# Fitting a minibinder to a bacterial YdhR family protein

This site on a bacterial YdhR family protein mixes charged helical surfaces with aromatic and aliphatic side chains. That poses a chemical problem: how can a binder cover greasy surface without stripping water from charges it cannot pair?

The target sequence: MGGQKKAMWVLFKMEDMPSKEEMRKRFSNLYHIYRDHPAIDSKCWWVNEERLEWGAFYIFKSEELLEEYLESDLWVKEIPERWGVKPEVTIVDPGPILCKETVTAPENSWLT

The starting minibinder, 75 residues long: SYSYDDLLDLMMEVAQEFMRRHRDQGLSFEERLAFFRDYAAGNPDVRAFLEAAPGLTPEDVDRAAENGLDSMFMP

Structure prediction before any mutation:
């Protein structure tokens, strides 16, 4: 039940990336899908506008669920077909999480 | 007044519904985009929005539809 969680770090490198504000809107549009996703405990999208990179860090309830997610039509067909690039995926064992009370995580804004 | 950003927000919502109904069709993005443009043009909320926003051009509509559909392919 409190078994091993698994996490992944995902990176997209783009030749032409939407602005940071447009990316925030797209992440916010997807927020409830991931909030309600049965396999995922935690997710943080990120952007580096200067490097034209974006991605997310996910924590999955288990390795099996992470593997199933990566085998979904979204990952196997739709992402490669739309973007032409394969994102970098690094699978890791998540460690302890530190989140101080001074950190807010509102769903519709950048973390402040 | 109604802006491009407002249209984009609406198109992202319409794209969620579109993908929910038309997922698993084995289509390229260009084919999906063409079908999505027809789907969005028939959507009564989109039609009402565009009637209330005469300053948005057909190019704005095409761009918002593509960007709205793009949002569904971001993990």
């Amino acid at each position: 039940m409190g078994g091993q969680k698994k996490a992944m770090w995902v990176l997209f490198k783009m030749e032409d990336m939407p602005s940071k504000e447009e990316m925030r809107k797209r992440f916010s549009n997807l927020y409830h899908i991931y909030r309600d996703h049965p396999a995922i405990d935690s997710k943080c999208w990120w952007v580096n506008e200067e490097r034209l990179e974006w991605g997310a860090f996910y924590i999955f309830k288990s390795e099996e669920l992470l593997e199933e997610y990566l085998e979904s039509d979204l990952w196997v067909k739709e992402i490669p077909e739309r973007w032409g690039v394969k994102p970098e995926v690094t699978i890791v064992d998540p460690g302890p999480i530190l989140c101080k009370e001074t950190v807010t995580a509102p769903e519709n804004s950048w973390l402040t | 007044s109604y802006s491009y950003d407002d249209l984009l927000d609406l198109m992202m919502e319409v794209a969620q519904e579109f993908m929910r109904r038309h997922r698993d069709q084995g289509l390229s993005f260009e084919e999906r985009l063409a079908f999505f443009r027809d789907y969005a043009a028939g959507n009564p909320d989109v039609r009402a929005f565009l009637e209330a926003a005469p300053g948005l051009t057909p190019e704005d509509v095409d761009r918002a539809a593509e960007n709205g559909l793009d949002s569904m392919f971001m993990p």

Every structure and binding effect described here is predicted by computation, not measured. Each variant mutates the incumbent, the best design so far, and is compared with it.

## The binder's helical faces

What happens when p.Gln16Leu in helix 1 and p.Phe29Arg in helix 2 join p.Asn67Arg and p.Asp70Asn in helix 4? The modelled interaction gets weaker. Neither the start nor this variant has a reliable placement on the target, so contacts cannot explain why.

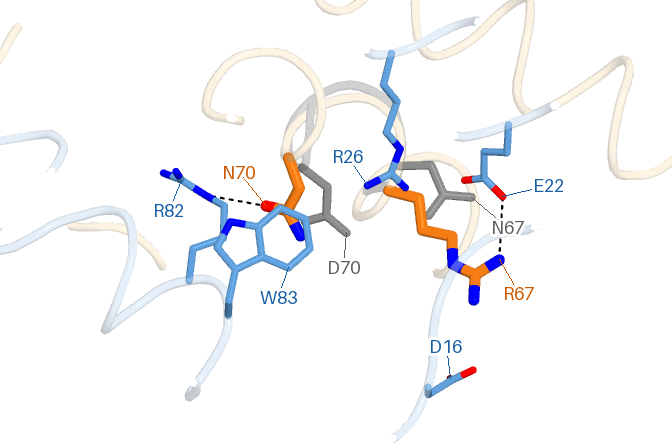
Binder mutations p.Asp70Asn and p.Asn67Arg, with old side chains gray, new ones orange, and target residues including Glu22, Arg26 and Arg82 blue. Only one of the repeated predictions is pictured each time, with dashes for its possible hydrogen bonds; only those that persist from model to model count as bonds in the text.

How do p.Leu8Tyr and p.Gln16Ile in helix 1 fare alongside p.Asp70Tyr and the terminal p.Pro75Met? They bring a predicted loss. The surface becomes more hydrophobic overall, but there is still no dependable pose to interpret.

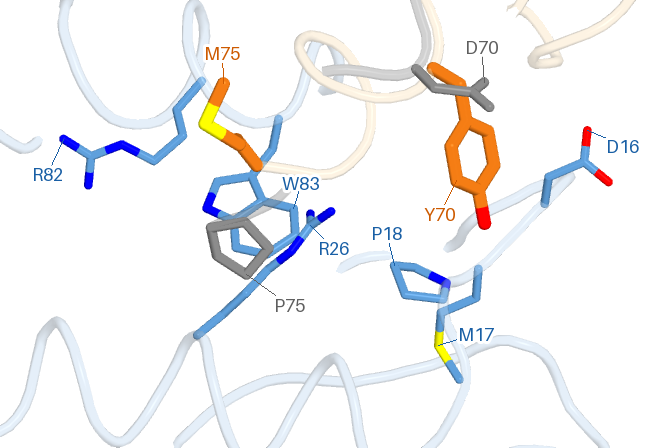
Mutations p.Pro75Met and p.Asp70Tyr with target Met17, Arg26 and Trp83, the old binder overlaid on the new pose.

What about p.Leu8Ile with p.Arg32Gln in helix 2? Predicted binding is essentially unchanged. Rebranching one side chain and neutralizing another leaves the placement uncertain, and the start remains the incumbent.

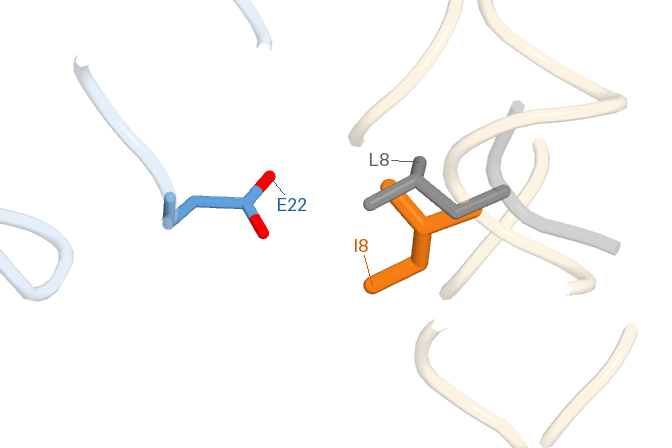
Mutation p.Leu8Ile with target Glu22.

What do p.Met12Phe in helix 1 and p.Ser71Thr in helix 4 do? They give a large predicted gain, and both are carried forward. A defined pose appears, with binder Phe12 against target Asn29, Leu30 and Ile33, and binder Thr71 against target Arg26 and Leu30. The ring and the added methyl group plausibly cover the greasy patch around Leu30 together, though neither can be credited alone.

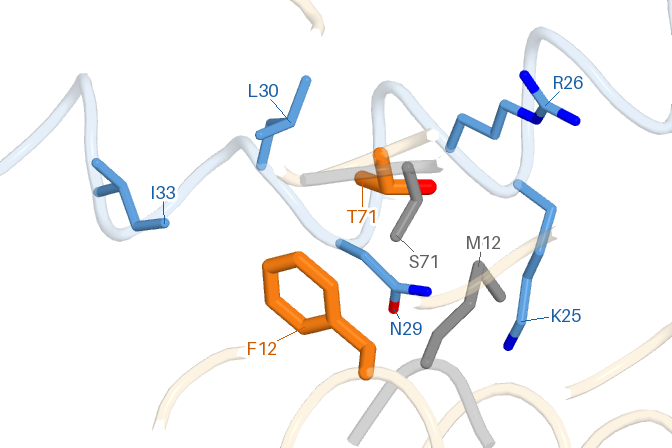
Mutations p.Met12Phe and p.Ser71Thr with target Arg26, Asn29, Leu30 and Ile33.

## Helix 4, the tail and the loop after helix 1

What follows from the loop mutation p.Arg23Leu plus p.Arg63Tyr, p.Asp70Asn and p.Thr71Val in helix 4? The modelled interaction gets much weaker, and the pose becomes uncertain. In the incumbent, binder Arg23, Arg63 and Asp70 form salt bridges to target Glu78, Glu22 and the Arg26/Arg82 pair, respectively. Removing those binder charges together is a likely cause.

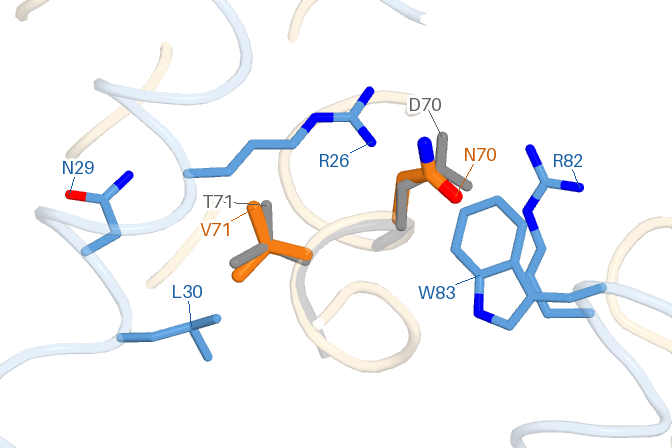
Mutations p.Asp70Asn and p.Thr71Val, overlaid on the incumbent's pose, with target Arg26, Leu30 and Arg82.

Does pairing p.Leu27Phe in the loop with p.Phe73Thr in helix 4 matter? Predicted binding holds level, so the incumbent stays. Binder residue 27 only grazes target Glu81 either way. Binder Thr73 gives up the ring's packing on target Glu78 but still meets Arg82 and adds a hydrogen bond to Trp83, perhaps an even trade.

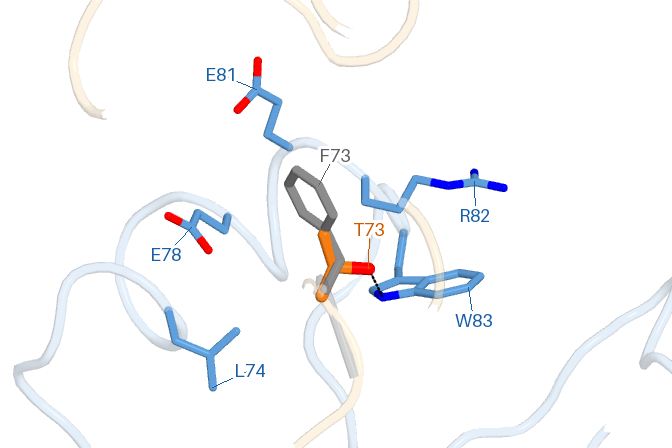
Mutation p.Phe73Thr with target Glu78, Arg82 and Trp83.

How does the binder take p.Phe12Trp and p.Met19His in helix 1, p.Glu66Asp in helix 4, and p.Pro75Glu? The predicted loss is large, with no trustworthy pose. Binder Pro75 normally nestles against the target's Phe12, Trp75 and Ile79, where a charged side chain could be costly to bury. Tryptophan may also be too bulky at binder position 12.

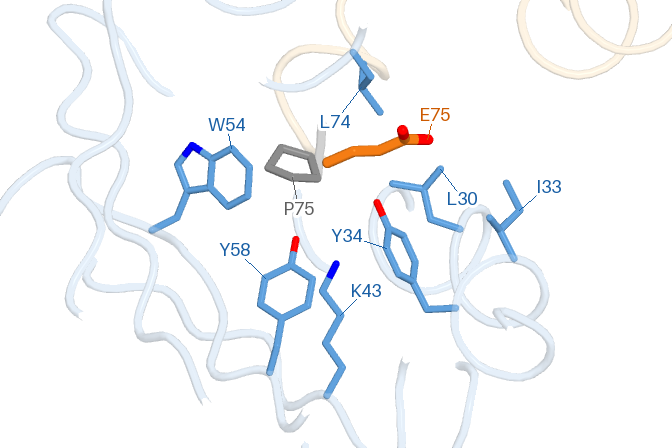
Mutation p.Pro75Glu with target Tyr34, Lys43 and Tyr58.

And p.Asp5Asn in helix 1 with p.Glu66Tyr, p.Asp70Trp and p.Pro75Leu? This set is predicted to diminish binding sharply, and docking becomes unreliable. It removes the charges that pair binder Asp5 with target Lys25 and binder Asp70 with the target arginines. Extra hydrophobic bulk apparently does not compensate.

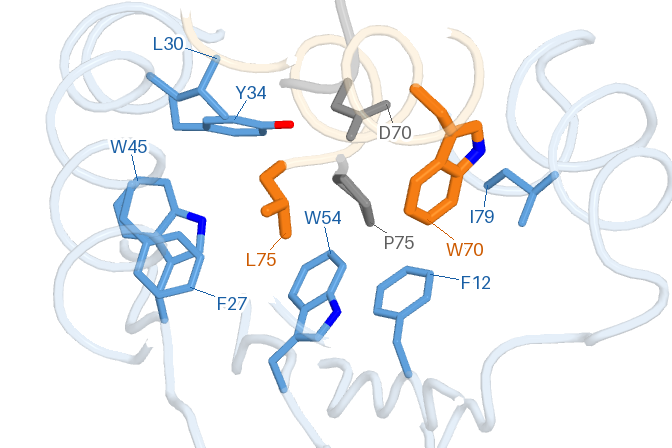
Mutations p.Pro75Leu and p.Asp70Trp with target Phe12, Tyr34, Trp45 and Ile79.

Where does p.Asn67His with p.Pro75Met lead? To about the same predicted binding, and neither is kept. Binder His67 preserves the hydrogen bond to target Glu22 and adds one to Asn29. Binder Met75 leaves proline's partners for target Leu30, Tyr34 and Leu74, suggesting that the tail has an alternative hydrophobic resting place.

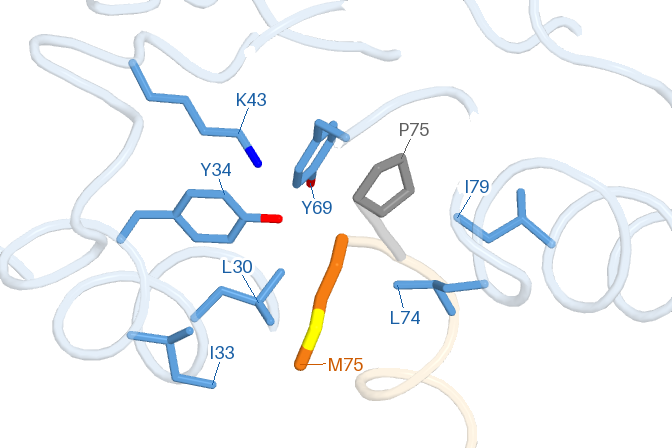
Mutation p.Pro75Met with target Leu30, Tyr34 and Leu74.

## Facing the target's charged helices

What comes of combining p.Phe12Arg, p.Arg32Asp, p.Arg63Asn and p.Asn67Arg? A large predicted loss, without a settled pose. A charge replaces the ring that covers target Leu30, and an acid replaces the arginine paired with target Glu81. Either mismatch could contribute.

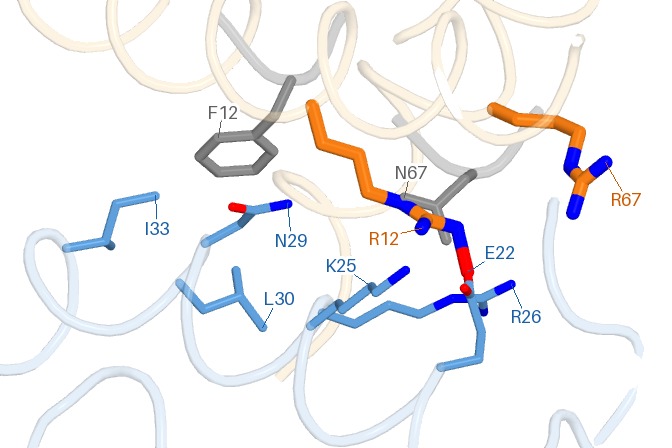
Mutations p.Phe12Arg and p.Asn67Arg with target Glu22, Arg26 and Leu30.

How do p.Asp5Pro, p.Arg23Tyr, p.Phe29Tyr and p.Asp70Lys play out? The modelled interaction gets weaker, and the binder shifts. Its Pro5 loses hold of target Lys25, while its Lys70 lies against target Val85, away from the arginines that probably repel it. The new tyrosines hydrogen-bond to target Glu78 and, through the backbone, Glu81, seemingly too little to replace the lost salt bridges.

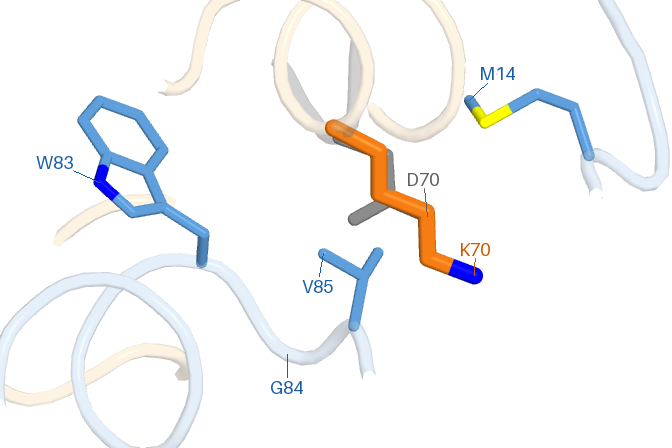
Mutation p.Asp70Lys with target Trp83, Gly84 and Val85, the old binder overlaid on the new pose.

What if only p.Arg23Gln and p.Asp70Arg are made? Predicted binding falls steeply, and no clear placement survives. Glutamine cannot form a salt bridge to target Glu78, and the new arginine would face target Arg26 and Arg82, so poor charge matching is a reasonable explanation.

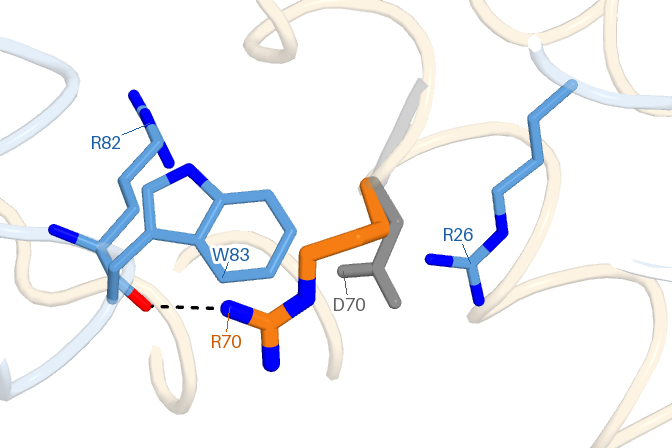
Mutation p.Asp70Arg with target Arg26, Arg82 and Trp83.

What is the effect of p.Phe12Gln with p.Arg23Met? The modelled interaction becomes far weaker and its geometry uncertain. Polar glutamine is presumably a poor cover for target Leu30 and Ile33, but the salt bridge to target Glu78 disappears too, so the causes cannot be separated.

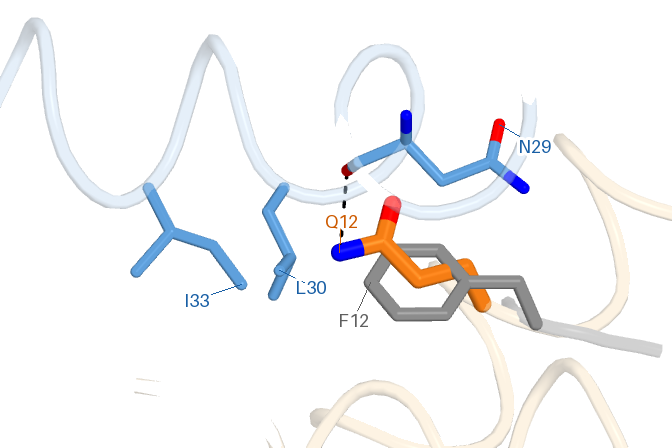
Mutation p.Phe12Gln with target Asn29, Leu30 and Ile33.

How about p.Leu8Arg, p.Arg32Glu and p.Arg63Tyr with the loop mutation p.Ser28Met? They are predicted to diminish binding greatly, leaving no credible pose. Binder Ser28 has no steady contact to lose. However, binder Arg8 would sit by target Lys25 and binder Glu32 by target Glu81, both potentially repulsive pairings.

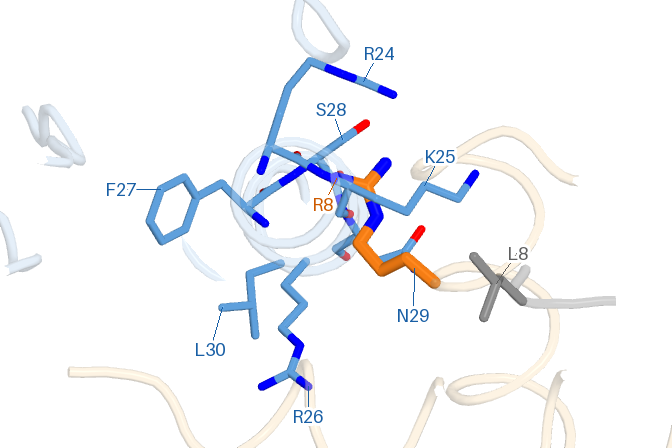
Mutation p.Leu8Arg, overlaid on the incumbent's pose, with target Arg24, Lys25 and Arg26.

What do p.Leu8Glu, p.Arg32Phe, p.Arg63Asn and p.Asn67Gln add up to? A predicted gain, making this variant the incumbent. Binder Glu8 still lies against target Lys25, and binder Gln67 trades a hydrogen bond to target Glu22 for packing on Arg26. An acid may suit this basic stretch, but the contacts explain the gain poorly: Glu8 also approaches the acidic Glu22, and binder positions 32 and 63 lose their salt bridges.

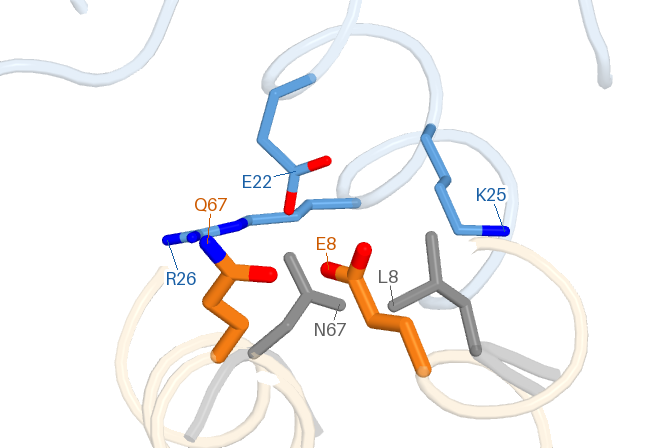
Mutations p.Leu8Glu and p.Asn67Gln with target Glu22, Lys25 and Arg26.

## The binder's two ends

What happens with p.Asp5Pro and p.Pro75Val? The predicted loss is large. Binder Pro5 drops aspartate's packing and backbone hydrogen bond with target Lys25, and binder Glu8 lets go of that lysine too, possibly because proline disturbs helix 1. Binder Val75 still touches target Phe12, Trp75 and Ile79, but loses Tyr34, Leu74 and the backbone hydrogen bond to Tyr58.

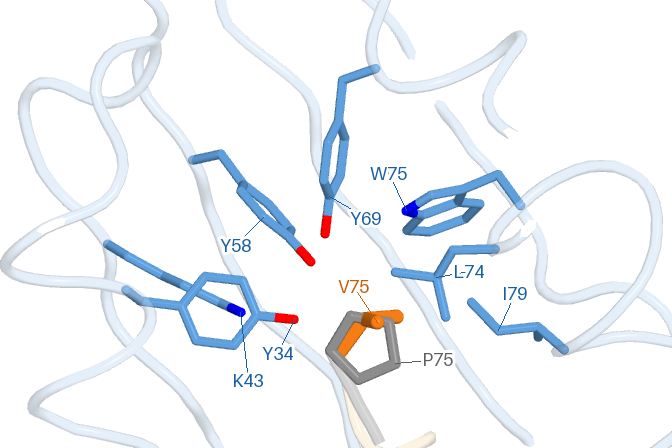
Mutation p.Pro75Val with target Tyr34, Tyr58, Trp75 and Ile79.

How do p.Asp5Glu and p.Phe73Ala compare with the incumbent? The modelled interaction gets weaker. The longer binder Glu5 only brushes target Arg24 and Lys25. Binder Ala73 keeps its backbone hydrogen bond to target Trp83 but no longer packs against that residue or Glu78. These losses appear to outweigh a new salt bridge from binder Glu8 to target Lys25.

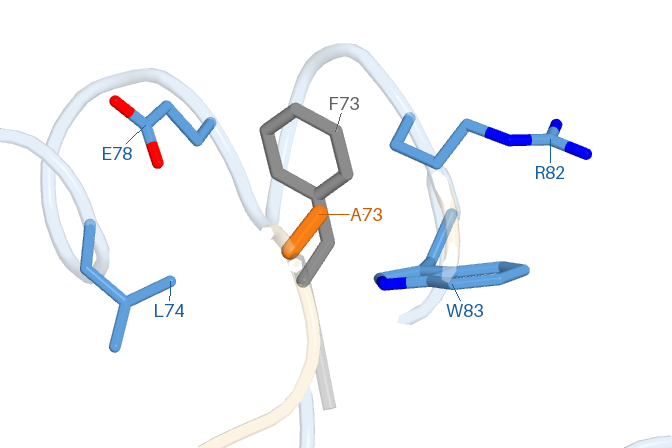
Mutation p.Phe73Ala with target Glu78, Arg82 and Trp83.

## Around target His32 and Glu78

What does p.Gln16Glu do together with the reversion p.Phe32Arg? The pair is predicted to boost binding, and both are kept. Where binder Gln16 only skims target Ile33, Glu16 packs against it and hydrogen-bonds to target His32. Binder Arg32 replaces an unengaged ring and forms a salt bridge, this time to target Glu78. Either mutation could account for the gain, perhaps helped by a new bridge from binder Glu66 to target Arg82.

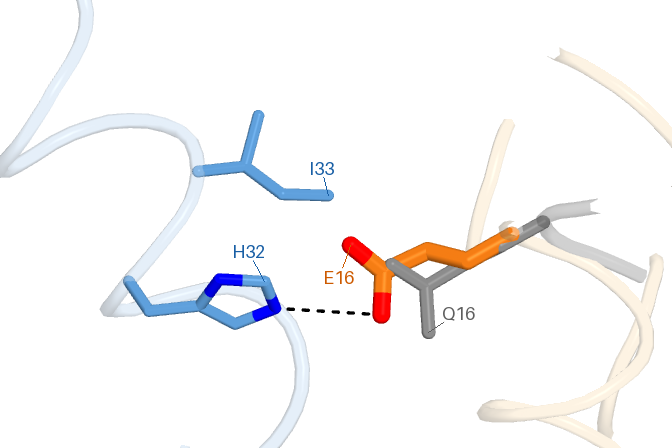
Mutation p.Gln16Glu with target His32 and Ile33.

## The whole interface

This last variant is the best overall, with a confidently modelled interface and a large predicted gain over the start. It carries p.Leu8Glu, p.Met12Phe, p.Gln16Glu, p.Arg63Asn, p.Asn67Gln and p.Ser71Thr.

Its sequence: SYSYDDLEDLMFEVAEEFMRRHRDQGLSFEERLAFFRDYAAGNPDVRAFLEAAPGLTPEDVDNAAEQGLDTMFMP

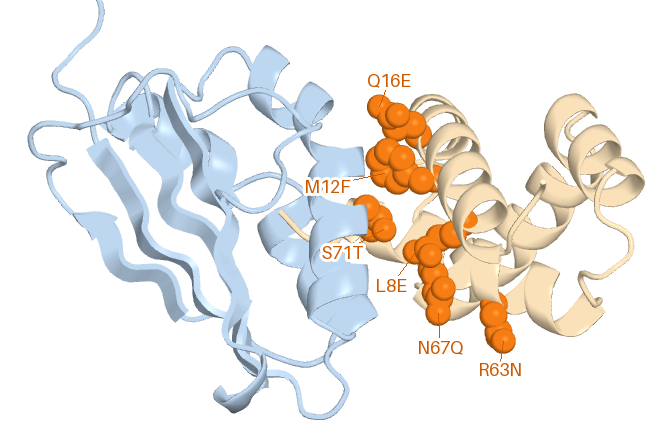
The final complex, with the target pale blue, the binder pale orange, and side chains that differ from the start as orange spheres.

The predictions favor a hydrophobic center bordered by matched charges. In the center, binder Phe12 and Thr71 cover target Leu30, while binder Met74 and Pro75 tuck among the target's aromatic residues. Binder position 73 seems to need a side chain that engages target Trp83, whether by a ring or a hydrogen bond.

Around that center, they favor acids at binder positions 5, 8 and 9 facing target Lys25 and Arg26, and at 66 and 70 facing target Arg82. Binder Glu16 suits target His32, and binder Arg23 and Arg32 suit target Glu78.

They disfavor replacing binder Phe12, Arg23 or Asp70, placing proline at position 5, or ending the chain in glutamate, leucine or valine, although methionine appears tolerated there. Because every variant combines mutations, each of these preferences is an inference.